The target is a Roadblock/LAMTOR2 domain-containing protein from unclassified Candidatus Bathyarchaeota.

Target sequence: MEECGVVKAGELREVLNSIRDEVPGIRALAVISYDGFVIESFMPSSVDEDLMAAMGSSVLSIAERMGLDLRLGNFELGIVAGSDGYLLLTRAGREAILMVLVNKEVKLGVALYSVKRAAVKVAKALEGVSVEELIASRWAEMA

Starting minibinder sequence: MSIEEIIKDLVEMFLPDASEEEQQKAIKILKKVANKGGKEKIFAFFNAAKSKSPAIRKSAGKLFSLIILALMKKQ

Computed backbone of the complex, before any changes:
């Protein structure tokens, strides 16, 4: 029964891999918990996944506070637009955030459409899955 | 504050009912994680522990226990 988490991790990894293949110009992908722990990622070696997850969680925390105070409802989507790229953060089910870093050359509308579709796939892959067990499994692989 | 002090604080905070021996084992394991390039993983728990949200702190405690258990089973 403990092996169910490992099988689900492989399914999520396959989903992220397919997203990366479908959307040219993706530089990095991460699925994180709301409190900033990495569930799964595809990162170039130049990017620290744990640091990215921590930054994403901080953005989410601020966005959720603003949403509460301004009565926007639950967090759904955030965009950090820089001179050299976009970071998209989107809710993926009840427990996860999908973070996608894309090149500036990707049209924002295309990126948004693709990322929203991707979030649905991630949410489905996480249905009935213990996110805590997936995170714990990643730590155990490191040890 | 050093990574070693952070680890000790986390173990005391999230494993308060563990024996002194169990706490020392957890500290030792987490030092190995930090030395193998896992410092940012430790910092994620430090940030969660400082959250003003009780729900985040409780979730972090549950996760911390699962991680320690998983790491000890690997030894």
């Amino acid at each position: 029964m403990e092996e169910c988490g490992v099988v689900k991790a492989g399914e999520l990894r396959e989903v992220l891999n397919s997203i990366r293949d479908e959307v040219p110009g993706i530089r990095a992908l991460a699925v994180i918990s709301y409190d900033g722990f990495v569930i799964e990622s595809f990162m170039p070696s130049s990017v620290d996944e744990d640091l990215m997850a921590a930054m994403g969680s901080s953005v989410l925390s601020i966005a959720e506070r603003m949403g509460l105070d301004l009565r926007l409802g639950n967090f759904e989507l955030g965009i950090v637009a820089g001179s050299d790229g976009y970071l998209l953060l989107t809710r993926a089910g009840r427990e996860a955030i999908l973070m996608v870093l894309v090149n500036k050359e990707v049209k924002l509308g295309v990126a948004l459409y693709s990322v929203k579709r991707a979030a649905v796939k991630v949410a489905k892959a996480l249905e009935g899955v213990s996110v805590e067990e997936l995170i714990a499994s990643r730590w155990a692989e490191m040890a | 504050m050093s990574i070693e002090e952070i680890i000790k604080d986390l173990v005391e905070m999230f494993l308060p009912d563990a024996s002194e021996e169990e706490q020392q084992k957890a500290i030792k394991i987490l030092k190995k994680v930090a030395n193998k390039g896992g410092k940012e993983k430790i910092f994620a728990f430090f940030n969660a522990a400082k959250s003003k949200s009780p729900a985040i702190r409780k979730s972090a405690g549950k996760l911390f226990s699962l991680i320690i258990l998983a790491l000890m089973k690997k030894q």

All structures and binding changes described here are computational predictions, not experimental observations.

## Candidate 1

How does the binder edit Lys36→Arg affect complex formation with the target?

It is predicted to leave complex formation essentially unaffected. Lys36, in the binder's second helix, only grazes target Met142 and Ala143. Arginine adds a hydrogen bond to the Ala143 backbone, apparently to little benefit. The starting design remains the reference, the best design so far.

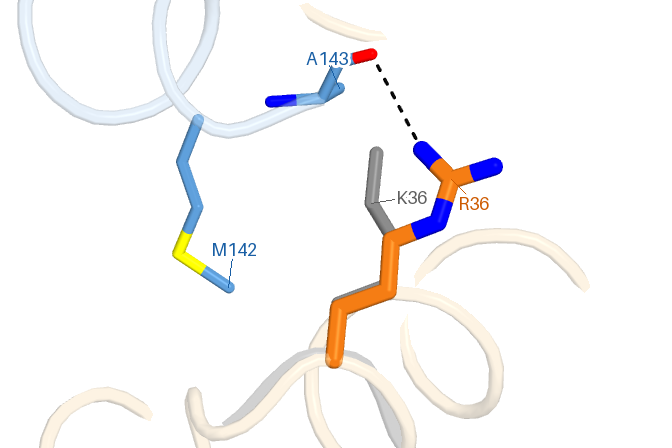
Lys36→Arg near target Met142 and Ala143, with the old side chain gray, the new one orange and target residues blue. Throughout, dashed lines are the polar contacts of just the one model drawn; the description keeps to bonds found in a majority of the models.

## Candidate 2

Is Lys41→Phe a gain-of-affinity edit?

No, predicted affinity falls sharply. Lys41, in the third helix, forms salt bridges with target Glu49 and Asp50 and lies against Trp139 and Met142. Phenylalanine cannot pair with these acids, a likely cause, though the candidate's placement is too uncertain to show new contacts. Lys41 stays.

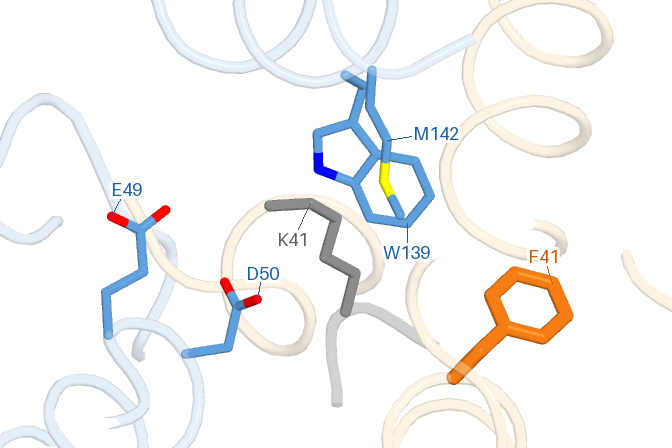
Lys41→Phe, laid onto the earlier design's pose, with target Glu49, Asp50, Trp139 and Met142.

## Candidate 3

Would Glu40→Tyr together with Lys41→His tighten or loosen the grip on the target?

The pair is predicted to loosen it greatly. Glu40 touches target Asp50 and sits near the like-charged Asp48. Tyrosine would remove that repulsion, but histidine, short and mostly neutral, is a poor substitute in Lys41's salt bridges. No reliable binding arrangement emerges, and the two effects cannot be separated. Neither edit is kept.

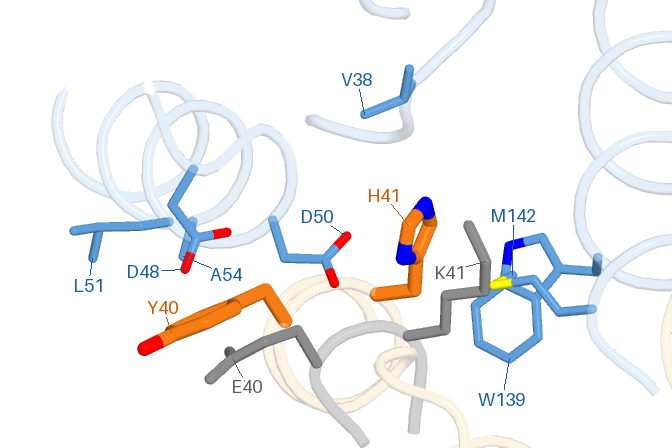
Glu40→Tyr and Lys41→His, with target residues including Asp48, Asp50, Trp139 and Met142.

## Candidate 4

What does Ala60→Leu do to complex formation?

Complex formation is predicted to be favoured. Ala60, in the fourth helix, makes no consistent contact, whereas leucine reaches target Phe37. Covering this aromatic ring probably outweighs the contacts lost elsewhere: binder Val33 with target Met142, Glu40 with Asp50, and Phe45 with Trp139. This candidate becomes the reference.

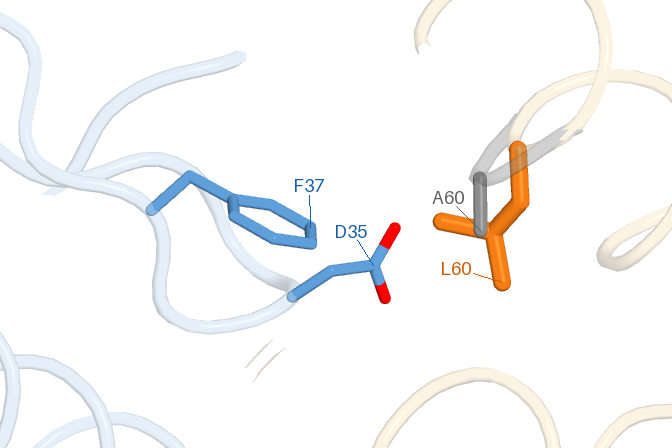
Ala60→Leu beside target Asp35 and Phe37.

## Candidate 5

Does Lys41→Tyr raise affinity?

No, modelled affinity drops steeply. Lysine sits near the like-charged target Arg138 in this reference, but still pairs with Glu49 and Asp50. Tyrosine gives up those salt bridges, plausibly the greater cost, although its own position cannot be established. The edit is dropped.

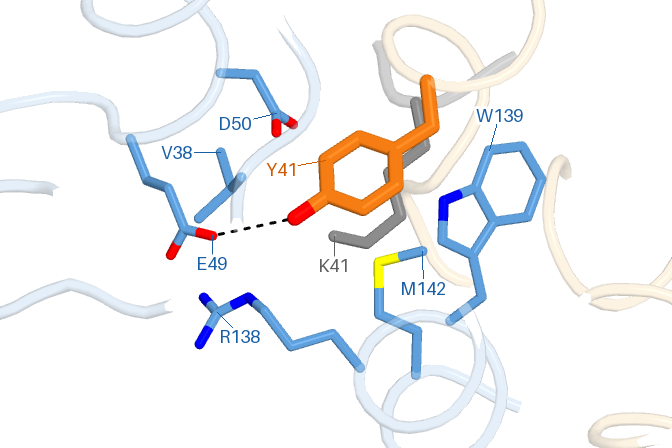
Lys41→Tyr among target Val38, Glu49, Asp50, Arg138, Trp139 and Met142.

## Candidate 6

Would Ile67→Met strengthen or weaken the binder's hold?

It is expected to weaken it greatly. Both side chains rest against target Ala136 and Trp139 from the fourth helix, so the contacts do not explain the loss. Branched isoleucine may simply fit better than flexible methionine. Ile67 stays.

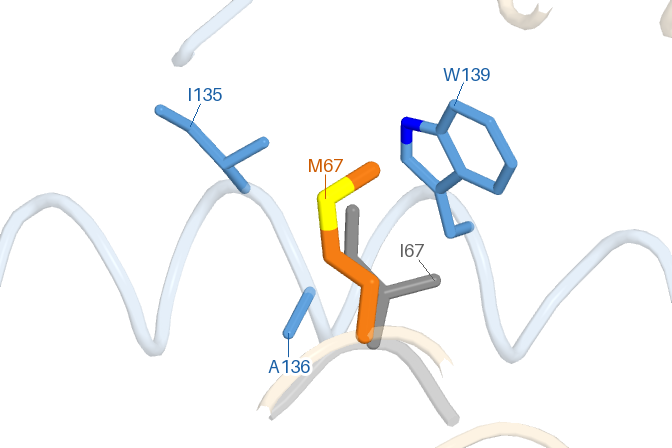
Ile67→Met against target Ile135, Ala136 and Trp139.

## Candidate 7

What effect does Ala44→His have on complex formation?

Complex formation is predicted to become more favourable. Ala44, in the third helix, just brushes target Phe37. Histidine hydrogen-bonds to the backbone of target Asp35 and fits against Asp35, Gly36, Phe37 and Ala54. A polar ring seems to suit this loop, filling space while satisfying an exposed backbone group.

Binder Phe45 also regains target Trp139, while Glu40 loses Asp48 and Leu71 loses Trp139. His44 joins the reference.

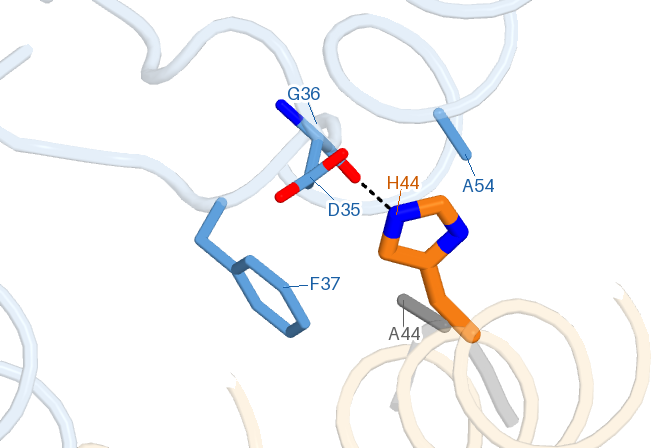
Ala44→His with target Asp35, Gly36, Phe37 and Ala54.

## Candidate 8

Is Leu71→Ala an affinity-enhancing edit?

Yes, computed affinity improves. Near the end of the fourth helix, alanine touches target Ala140 just as leucine does. The new contacts arise elsewhere: binder Lys32 reaches target Ala143, and Val33 reaches Met142 and Ala143. Removing bulk may let the target's last residues settle against the binder's second helix. Ala71 is carried forward.

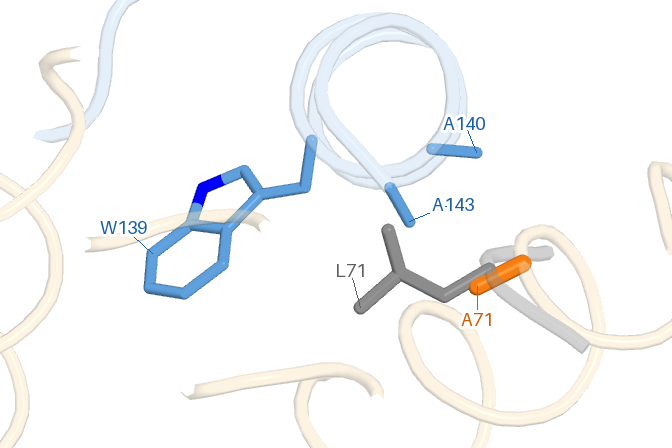
Leu71→Ala near target Trp139, Ala140 and Ala143.

## Candidate 9

Would Glu40→Asp tighten or loosen the grip?

Neither, according to the prediction. Glu40 now only skims target Asp48, Asp50 and Leu51. The shorter aspartate contacts Asp48, but places negative charge beside negative charge, so any packing benefit may be cancelled. The reference keeps Glu40.

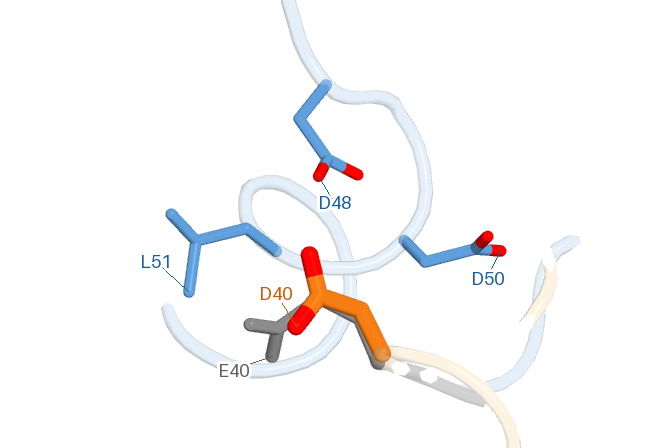
Glu40→Asp near target Asp48, Asp50 and Leu51.

## Candidate 10

How does complex formation respond to Lys74→Arg?

Little change is predicted. Lys74, at the binder's C-terminal end, lies against target Ala140 and Glu141. Arginine keeps both contacts and adds a hydrogen bond to the Ala140 backbone, which may be worth little at an edge where water competes. The edit is not adopted.

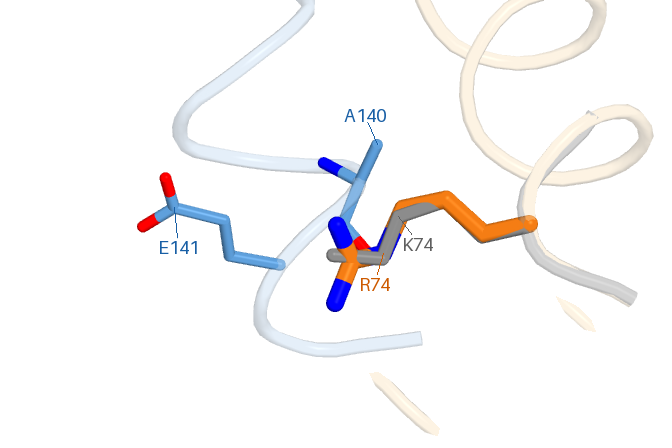
Lys74→Arg beside target Ala140 and Glu141.

## Candidate 11

Does Phe45→His bring a gain in affinity?

No, a large loss is predicted. From the third helix, Phe45 touches both target Phe37 and Trp139. Histidine is smaller and more polar, and probably bridges these hydrophobic rings poorly, though the modelled complex is too uncertain to confirm this. Phe45 stays.

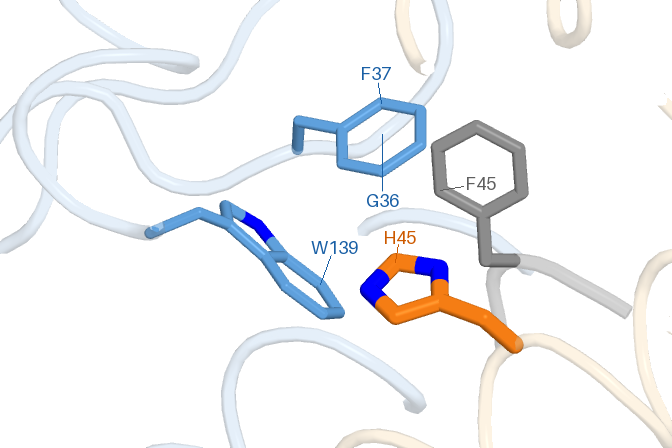
Phe45→His with target Gly36, Phe37 and Trp139.

## Candidate 12

Would Lys74→Met make the grip firmer or weaker?

Probably neither, as the computed outcome is about the same. Methionine preserves the contacts with target Ala140 and Glu141, which suggests that positive charge matters little here. The reference is unchanged.

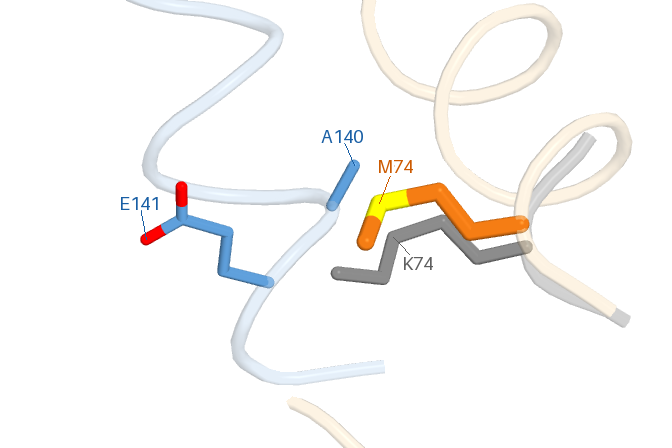
Lys74→Met beside target Ala140 and Glu141.

## Candidate 13

What do Val33→Trp and Leu63→Ile together do to complex formation?

Complex formation is predicted to be strongly disfavoured. In the second helix, tryptophan keeps valine's contacts with target Trp139 and Ala143 but loses Met142. In the fourth, isoleucine keeps leucine's contacts with target Glu132 and Ile135 but loses Phe37.

Binder Leu30, Lys32 and Lys36 also lose contacts with the target's C-terminal region. New hydrogen bonds (binder His44 to the target Gly36 backbone, Ser59 to Asp35) and a contact from binder Ala48 to target Phe37 do not compensate. Altered side-chain shape may shift the fit, but either edit could be responsible. Both are dropped.

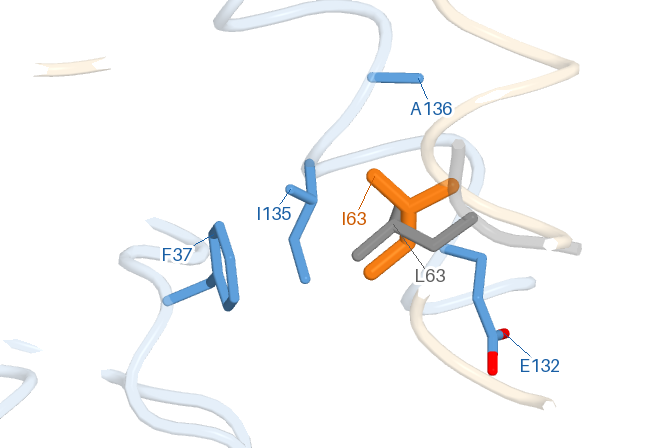
Leu63→Ile with target Phe37, Glu132, Ile135 and Ala136.

## Candidate 14

With His44 and Ala71 now in place, is Lys41→Tyr a gain-of-affinity edit?

No, predicted affinity again falls sharply. This time tyrosine can be placed: it hydrogen-bonds to target Glu49 and touches Val38, Asp50, Trp139 and Met142, while binder Glu40 gains contact with Asp50. Packing and a neutral hydrogen bond apparently cannot replace the salt bridges. Lys41 is retained.

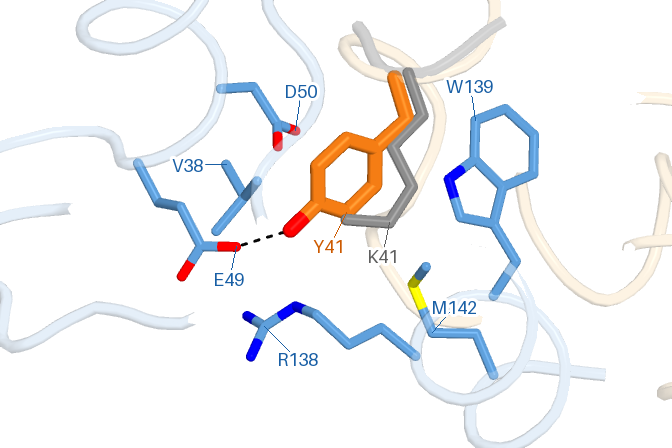
Lys41→Tyr with target Val38, Glu49, Asp50, Arg138, Trp139 and Met142.

## Candidate 15

Would Lys41→Glu tighten or loosen the hold on the target?

It is predicted to loosen it severely. Glutamate touches and hydrogen-bonds to target Trp139, but trades the salt bridges for likely repulsion from Asp50. Binder His44 also loses target Ala54 and Lys74 loses Glu141, though Glu40 gains Asp50. The edit is discarded.

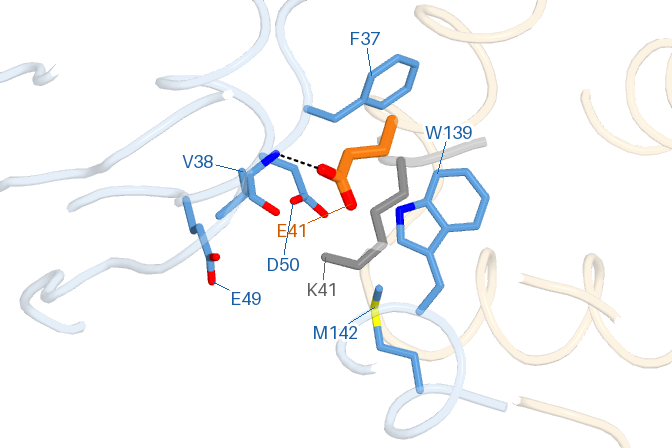
Lys41→Glu among target Phe37, Val38, Glu49, Asp50, Trp139 and Met142.

## Candidate 16

How do Lys41→Arg and Ile56→Lys together affect complex formation?

They are predicted to favour it. Arginine preserves the salt bridges with target Glu49 and Asp50 and the contact with Trp139, though not with Met142. In the fourth helix, where Ile56 has no lasting contact, lysine forms a salt bridge with target Asp35. Binder Glu40 also settles against target Asp50 and Leu51.

Both new residues complement acidic patches, but neither can be credited alone. Both enter the reference.

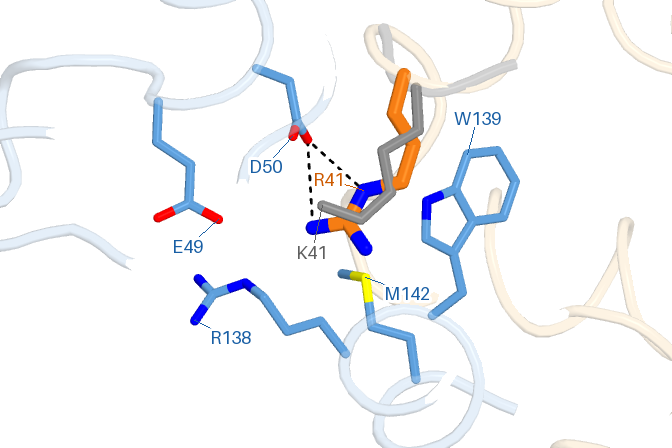
Lys41→Arg with target Glu49, Asp50, Arg138, Trp139 and Met142.

## Candidate 17

Does Arg41→Met increase affinity?

No, computed affinity is much lower. Methionine lies against target Asp50, Trp139 and Met142, much as lysine does, but forms no salt bridges. This strengthens the inference that the position needs positive charge as well as length. Arg41 stays.

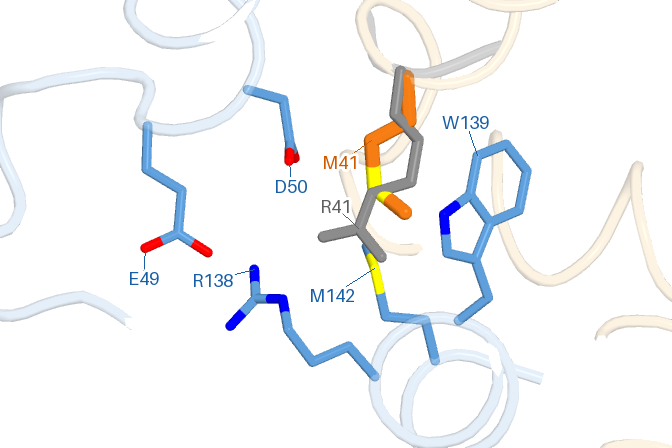
Arg41→Met with target Glu49, Asp50, Arg138, Trp139 and Met142.

## Candidate 18

Would Lys36→Glu strengthen or weaken the grip?

It is expected to do neither. Both side chains touch target Met142, and a new salt bridge between binder Lys52 and target Asp35 brings no clear advantage. Position 36 seems indifferent to the sign of its charge. The edit is not kept.

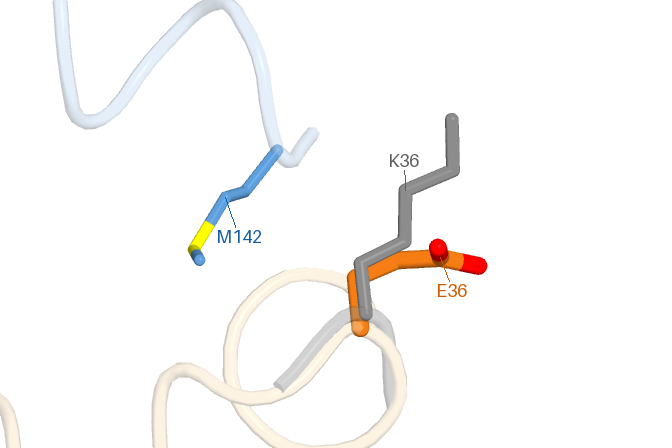
Lys36→Glu beside target Met142.

## The resulting design

The best design is candidate 16, which carries Lys41→Arg, Ala44→His, Ile56→Lys, Ala60→Leu and Leu71→Ala. It is predicted to bind far better than the starting design, with a confidently modelled interface.

Final sequence: MSIEEIIKDLVEMFLPDASEEEQQKAIKILKKVANKGGKERIFHFFNAAKSKSPAKRKSLGKLFSLIILAAMKKQ

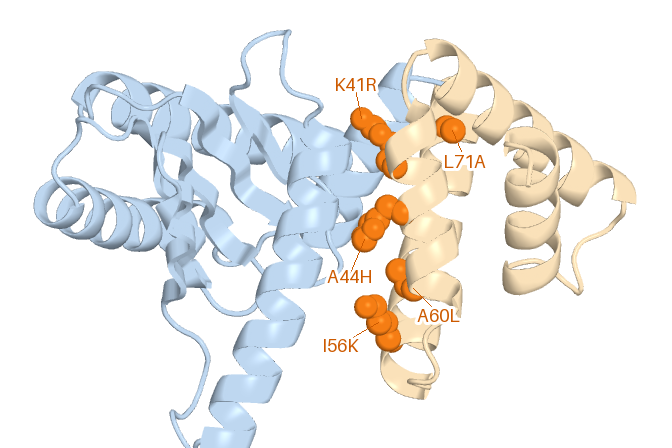
The final complex, with the target pale blue, the binder pale orange and side chains that differ from the start as orange spheres.

## What this target wants from a binder

The predictions favour hydrophobic cover for target Phe37 and Trp139. Binder Phe45 spans both, Leu60 and Leu63 meet Phe37, and Leu30, Val33, Ile42 and Ile67 surround Trp139. They also favour a long, positive side chain at binder position 41, facing target Glu49 and Asp50. Histidine suits position 44, against the target's Asp35 loop, and a small residue suits position 71. Lys56 pairs with target Asp35, though its benefit is seen only together with Arg41.

The predictions argue against neutral or acidic residues at 41, histidine at 45, methionine at 67, and Trp33 combined with Ile63. Binder positions 36, 40 and 74 tolerate the single edits tried, but offer no clear predicted gain.